Mutations in a minibinder directed against Botryotinia fuckeliana cutinase

The binder covers a largely nonpolar surface of Botryotinia fuckeliana cutinase, formed by a helical segment and a neighbouring loop that runs into another helix.

Target sequence: APTGSIEARACSDVTVIFARGTTETGTLGTVVGPPFLAALKSALGSSSVTMNGVDYPADVPGFLQGGDPAGSQTMATMVTSTLSSCPDTKLVISGYSQGGQLVHNAAKLLPAETTAKISSAVIFGDPDNGDPVQGVSADRTDIICHAGDNICQGGSLILLAHLTYGMDTTAAAAFVKKAAGL

Starting minibinder, 93 residues: GVEDLFKQFYKIEEKVIKLLKESEGTDEPEEKMKQLRELIDELKELADKMAKEFKKYFKQGKLNEGDKAKYKDLWILLMIYAMKILIRIIELQ

Backbone model:
Amino acid sequence: APTGSIEARACSDVTVIFARGTTETGTLGTVVGPPFLAALKSALGSSSVTMNGVDYPADVPGFLQGGDPAGSQTMATMVTSTLSSCPDTKLVISGYSQGGQLVHNAAKLLPAETTAKISSAVIFGDPDNGDPVQGVSADRTDIICHAGDNICQGGSLILLAHLTYGMDTTAAAAFVKKAAGL
Amino acid sequence: GVEDLFKQFYKIEEKVIKLLKESEGTDEPEEKMKQLRELIDELKELADKMAKEFKKYFKQGKLNEGDKAKYKDLWILLMIYAMKILIRIIELQ
Repeated sequence: APTGSIEARACSDVTVIFARGTTETGTLGTVVGPPFLAALKSALGSSSVTMNGVDYPADVPGFLQGGDPAGSQTMATMVTSTLSSCPDTKLVISGYSQGGQLVHNAAKLLPAETTAKISSAVIFGDPDNGDPVQGVSADRTDIICHAGDNICQGGSLILLAHLTYGMDTTAAAAFVKKAAGL
Repeated sequence: GVEDLFKQFYKIEEKVIKLLKESEGTDEPEEKMKQLRELIDELKELADKMAKEFKKYFKQGKLNEGDKAKYKDLWILLMIYAMKILIRIIELQ
């Protein structure tokens, strides 16, 4: 029957709101989003997971100014809307590169009662490394930075260490599972 | 401004092009790798200067769309040249 679709299971056990890096395509990008989703599906087993990408320009001016402001607002809105529609989902906010700036910015736009409901924050190659994700405690935050990644040291030049975060997605998925109590 | 940053970039670019040619088939790979790493440091410094200027002018409302495009172009050029240098360093190892 047509009504037996995925729509009947709109809320997943885990929902990831993910912001891709500068110049990446689509809303999930290529370096982190897809391998992270695959790693999450593997780690979570029978628990369902959905990854929703933030639709934002992911352009160089956004990165240089500390993260696209409209995209940051979009991410914050996606958090509140997801928690409203799916109050039992384990919500993860996540980003790669500029997407990590969006995570930090979105957290600052949300009230404390909302950030208290975030299961975990996971950031790869974080330009704001050294700053906490506001309202998300350290034991629910995983900021992943490679040695040699100039971006994680406050620099603006992208070097090879910034491009290899696909290798960290298995460990990041394990972190998400643990933080979610699954 | 961004025009001055481009002038600084062109000086570094000239050094990179010369060194990439000089390092092809070199019998002094360790010395060439040292020189290549120094150029990476120059690119890092220029990228940081560019980012600082962009942030300053953005806060002051002094960036039109043409300016933003020029900063984007320079950032892309810095990445391209850094990658060329890093690939050559790998080839020399």

Binder helices 2 and 3 face the target's helical patch, from Val60 to Gln65, and its loop, from Ser156 to Leu159, together with the adjoining Leu160. All structures and effects described here are computed predictions, plausible but unverified by experiment. Each trial introduces one mutation into the working design, the best design up to that point.

Trial 1. Met79Phe is predicted to improve binding greatly and enters the working design. Like the methionine, the phenylalanine on helix 3 rests against target Ile158, and binder Met83 gains a contact with target Leu159. A flat, rigid ring probably fills the space beside this nonpolar loop better than a flexible chain does.

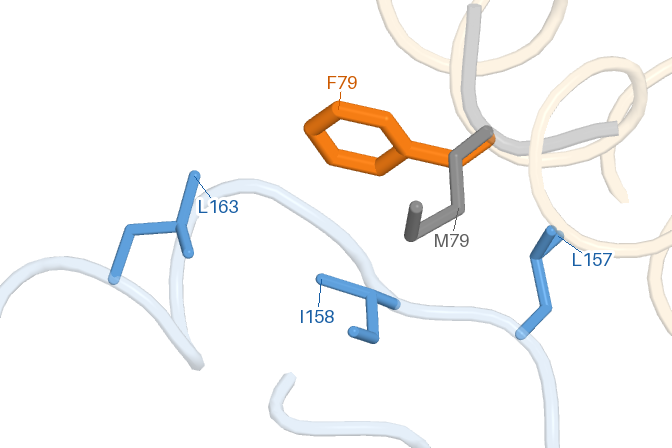
Met79Phe, with the old side chain in gray, the new one in orange, and target Leu157, Ile158 and Leu163 in blue. The close-ups each come from a single predicted structure, whose polar contacts are dashed; some don't hold up in repeat predictions, and the text doesn't count them.

Trial 2. Of the working design and its Phe79Trp variant, the better predicted binder is the working design, by a wide margin. Phe79 lies against target Ile158, whereas the variant cannot be placed reliably on the target. The larger indole may exceed the available room, although there are no dependable contacts to confirm this.

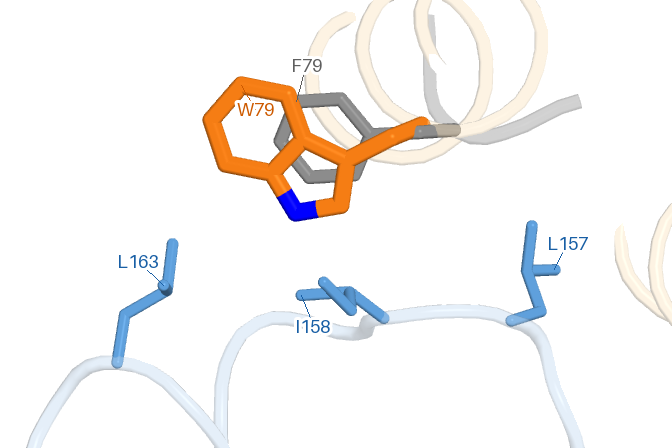
Phe79Trp, shown with target Leu157, Ile158 and Leu163.

Trial 3. Against the working design, Leu78Phe is computed to bind more weakly and is set aside. Either side chain at this helix 3 position only grazes target Leu157, so the contacts do not explain the loss.

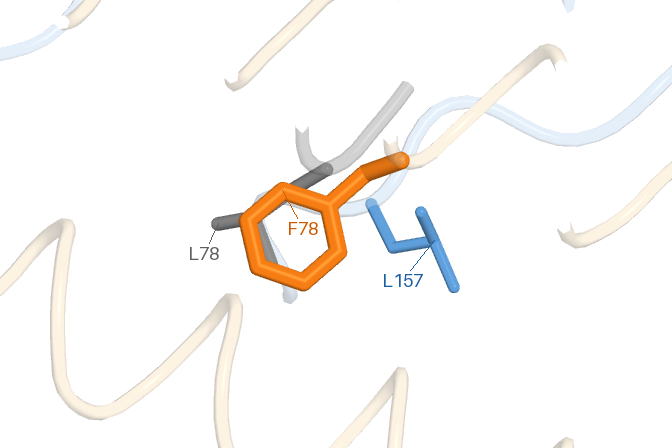
Leu78Phe, shown with target Leu157.

Trial 4. Phe58Gln is expected to leave binding about the same, and Phe58 stays. The ring on helix 2 lies against target Gln65, which the glutamine scarcely reaches. This contact with a polar side chain therefore appears to contribute little.

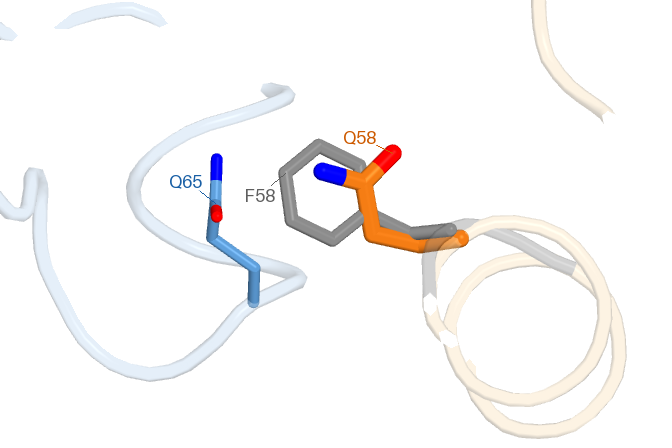
Phe58Gln, shown with target Gln65.

Trial 5. Between the working design and the Met83Ile variant, the prediction strongly favors the working design. Met83, on helix 3, contacts target Leu159 and Leu160, while the variant has no reliable modelled arrangement. Isoleucine is also nonpolar, but it is shorter and branches next to the backbone, a shape that may suit this site poorly.

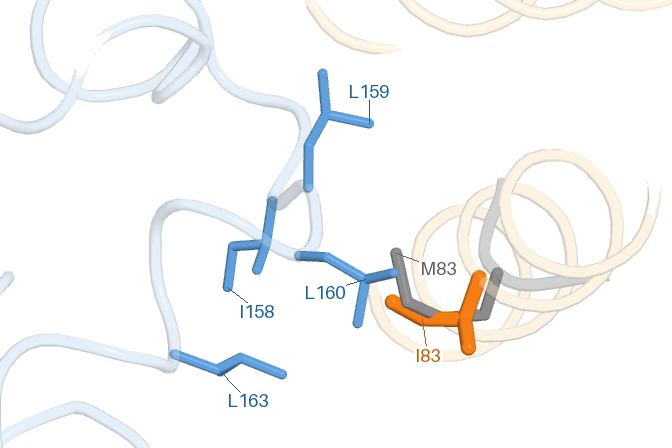
Met83Ile, shown with target Ile158, Leu159, Leu160 and Leu163.

Trial 6. Relative to the working design, Met83Val gives weaker predicted binding and is not kept. Valine retains the contact with target Leu160 but loses that with Leu159. Both substitutions at this position suggest a preference for a long, unbranched chain, though the contacts do not say why isoleucine fares worse than valine.

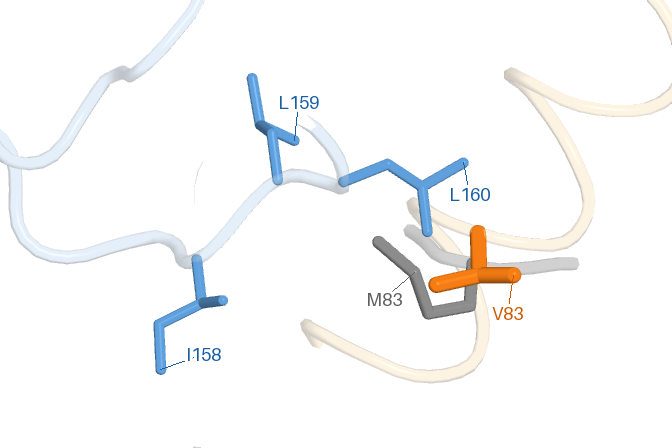
Met83Val, shown with target Ile158, Leu159 and Leu160.

Trial 7. Ile40Gln is predicted to impair binding and is dropped. On helix 2, the isoleucine only brushes target Leu157, whereas the glutamine settles against target Leu159. Binder Leu86 loses its own contact with Leu159, and binder Lys68 gains one with target Pro61. A polar amide may be a poorer neighbour for Leu159 than the leucine it loses.

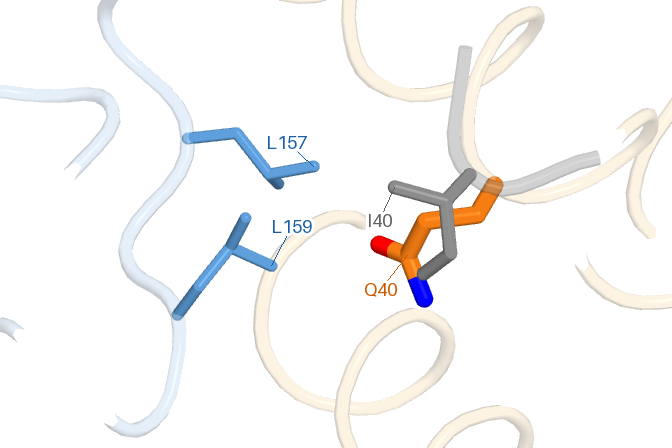
Ile40Gln, shown with target Leu157 and Leu159.

Trial 8. Of the working design and the Lys68Ile variant, neither is predicted to bind better, so Lys68 remains. Both side chains on helix 3 make only marginal contact with target Pro61, which may explain the tolerance. Binder Met83 loses its contact with target Leu159 at no evident cost, suggesting that this contact alone does not account for the Met83Val result.

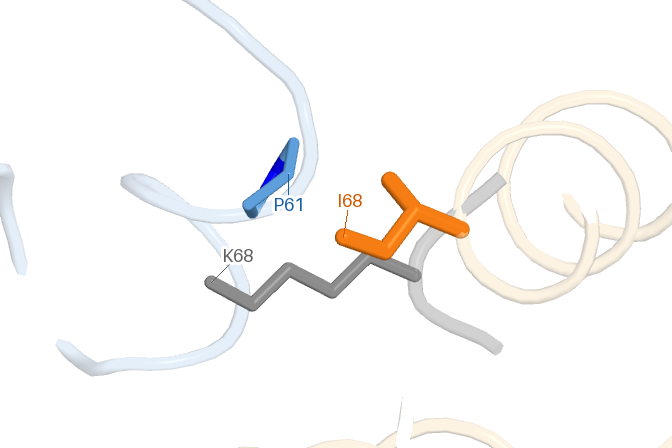
Lys68Ile, shown with target Pro61.

Trial 9. Compared with the working design, Trp75Val is modelled as binding far more weakly and is discarded. From helix 3, Trp75 lies against target Val60, Phe63 and Ile158 and hydrogen-bonds to the backbone of target Ser156. Valine makes no consistent contact with the target, and binder Met83 also loses target Leu159. The indole appears to bridge the helical patch and the loop, a span too great for valine.

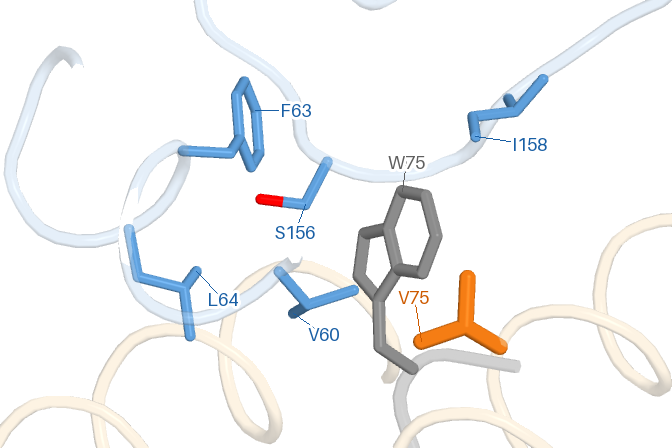
Trp75Val, shown with target Val60, Phe63, Leu64, Ser156 and Ile158.

Trial 10. Ala47Trp is expected to impair binding severely and is not adopted. The alanine on helix 2 sits against target Ser156 and Leu157, and the variant yields no trustworthy model of the complex. The helix probably approaches the loop too closely here to admit a bulky ring.

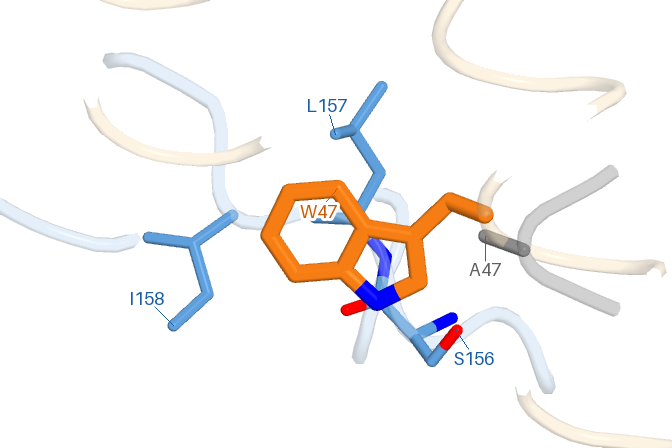
Ala47Trp, shown with target Ser156, Leu157 and Ile158.

Trial 11. Of the working design and its Lys72Ala variant, the far better predicted binder is the variant, which becomes the working design. Both residues on helix 3 contact target Val60. Binder Lys68 now meets target Pro61, and binder Ala47 trades its packing against target Ser156 for a hydrogen bond from its own backbone, while binder Asp48 loses its bond to the Ser156 backbone. Removing a long, charged chain from beside a nonpolar valine may let the helices seat more favorably.

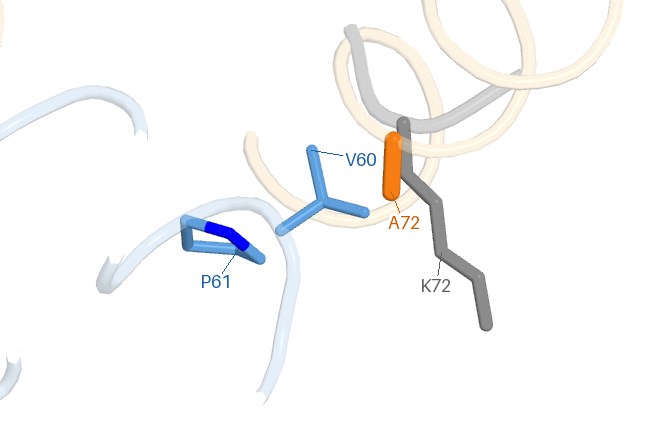
Lys72Ala, shown with target Val60 and Pro61.

Trial 12. Against the working design, Tyr71Val has much weaker computed binding and is rejected. Both residues on helix 3 only skim target Leu64, but contacts shift elsewhere. Binder Met50, Phe54 and Lys68 lose target Leu64, Gln65 and Pro61, respectively. Binder Ile76 gains target Val60, while target Ser156 gains packing from binder Trp75 and a backbone hydrogen bond with binder Asp48. The tyrosine may act indirectly, bracing the residues that face the helical patch.

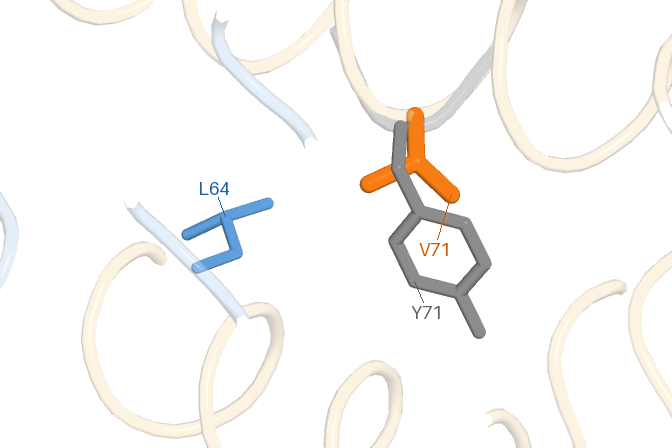
Tyr71Val, shown with target Leu64.

Trial 13. Ala47Asn is predicted to impair binding greatly, and Ala47 stays. Alanine contacts target Leu157 and bonds through its backbone to target Ser156. Asparagine lies against both and hydrogen-bonds to Ser156 and the Leu157 backbone. As with tryptophan, crowding is a plausible cause, and the added bonding may not repay the cost of burying an amide.

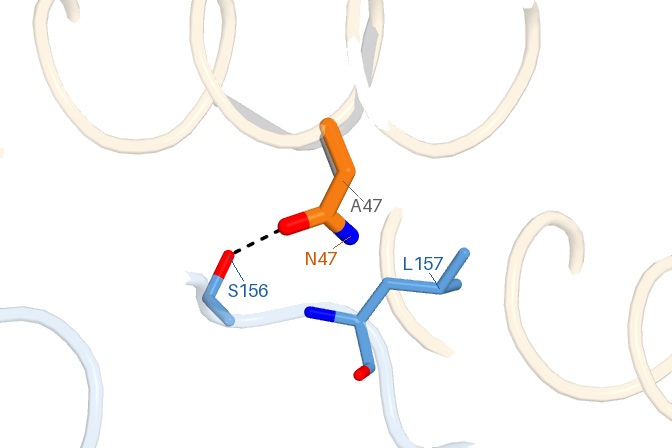
Ala47Asn, shown with target Ser156 and Leu157.

Trial 14. Between the working design and the Leu86Arg variant, the better modelled binder is the working design. Leu86, on helix 3, touches target Leu159 and Leu160, whereas arginine keeps only Leu160. The reduced packing, or a positive charge at this site, may be responsible.

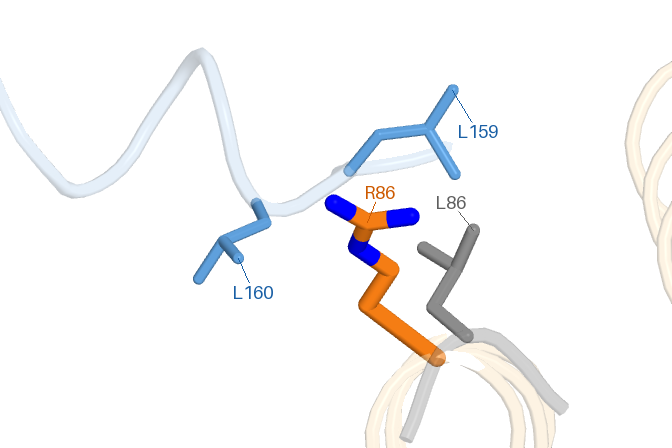
Leu86Arg, shown with target Leu159 and Leu160.

Trial 15. Relative to the working design, Trp75Thr is expected to bind far more weakly and is set aside. Threonine reaches target Val60 but gives up Phe63, Ile158 and the bond to the Ser156 backbone. Binder Ala47 reverts from hydrogen bonding to packing against Ser156, and binder Met50 loses target Leu64. Like valine, threonine seems too small to join the two parts of the site.

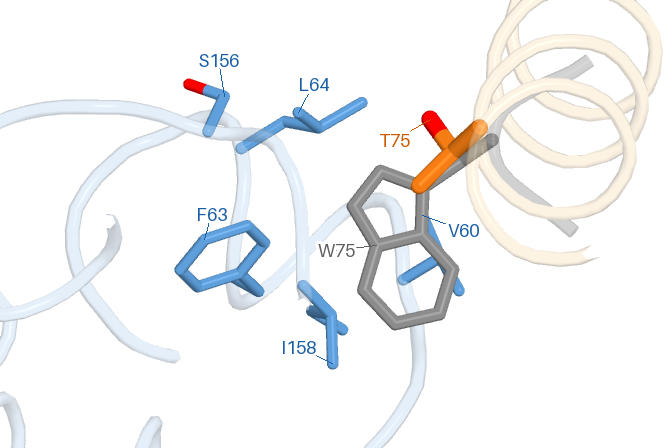
Trp75Thr, shown with target Val60, Phe63, Leu64, Ser156 and Ile158.

Trial 16. Met50Tyr is computed to impair binding substantially and is not retained. Either residue on helix 2 contacts target Leu64, but with tyrosine, binder Lys44 loses target Leu157 and binder Trp75 loses target Phe63. The stiff ring may displace neighbours around which methionine can bend.

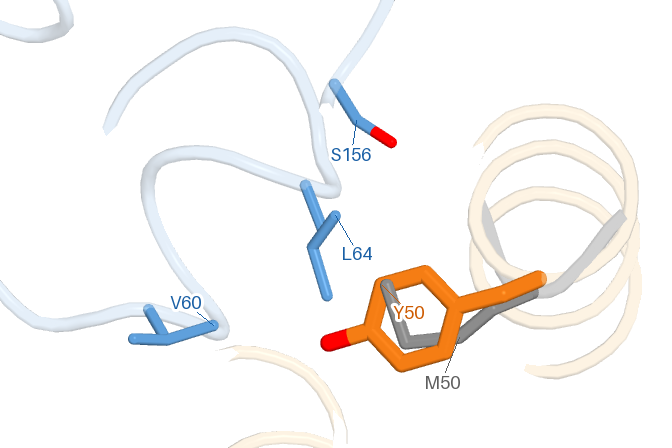
Met50Tyr, shown with target Val60, Leu64 and Ser156.

Trial 17. Of the working design and its Leu86Glu variant, the better predicted binder is the variant, which is carried forward. Glutamate preserves the packing against target Leu159 and Leu160 and adds a hydrogen bond to the Leu160 backbone. Binder Asp48 also regains its bond to the backbone of target Ser156. Leu160 lies where the loop enters a helix, and free backbone NH groups at such sites often favor a carboxylate, which could also explain the contrast with arginine.

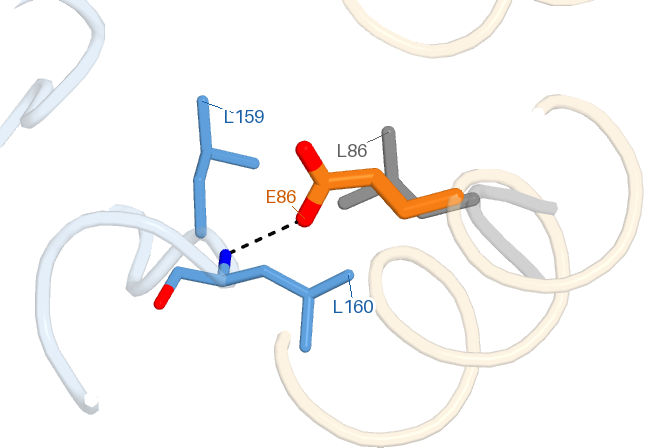
Leu86Glu, shown with target Leu159 and Leu160.

Trial 18. Compared with the working design, Ala51Glu is about equivalent in predicted binding and is not taken up. On helix 2, glutamate turns the alanine's glancing contacts with target Leu64 and Ser156 into fuller packing, and binder Leu43 gains target Leu157. Binder Asp48, however, loses its bond to the Ser156 backbone, so the changes may cancel.

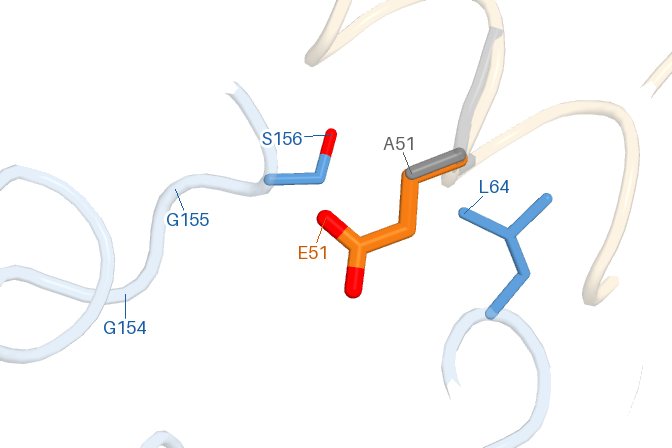
Ala51Glu, shown with target Leu64, Gly154, Gly155 and Ser156.

The best design overall carries Lys72Ala/Met79Phe/Leu86Glu. It is predicted to bind far better than the starting design, and its interface is modelled with confidence.

Final sequence: GVEDLFKQFYKIEEKVIKLLKESEGTDEPEEKMKQLRELIDELKELADKMAKEFKKYFKQGKLNEGDKAKYADLWILLFIYAMKIEIRIIELQ

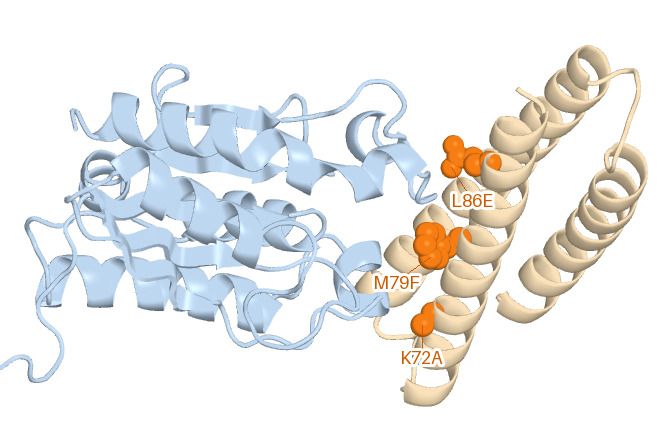
The whole final complex, with the target in pale blue, the binder in pale orange and the Lys72Ala/Met79Phe/Leu86Glu side chains as orange spheres.

On this cutinase, the predictions favor a binder that joins the helical patch to the loop with closely fitted, mostly nonpolar side chains. Binder Trp75 is central, reaching target Val60, Phe63, Ile158 and the Ser156 backbone. Along the same binder helix, the preferred residues are a small alanine at 72 against target Val60, phenylalanine at 79 against target Ile158 and Leu163, unbranched methionine at 83 against target Leu159 and Leu160, and glutamate at 86 to bond with the Leu160 backbone. On helix 2, they are alanine at 47 beside the loop and flexible methionine at 50 against target Leu64. Binder Tyr71 is favored despite little direct contact, while positions 51, 58 and 68 tolerate the substitutions tried.

In the binder, the predictions disfavor shrinking Trp75 or Tyr71, enlarging Ala47, and placing tryptophan at 79, tyrosine at 50 or phenylalanine at 78. They also count against beta-branched residues at 83, glutamine at 40, lysine at 72 and arginine at 86. Throughout, a side chain's fit to its site appears to matter more than whether it adds contacts.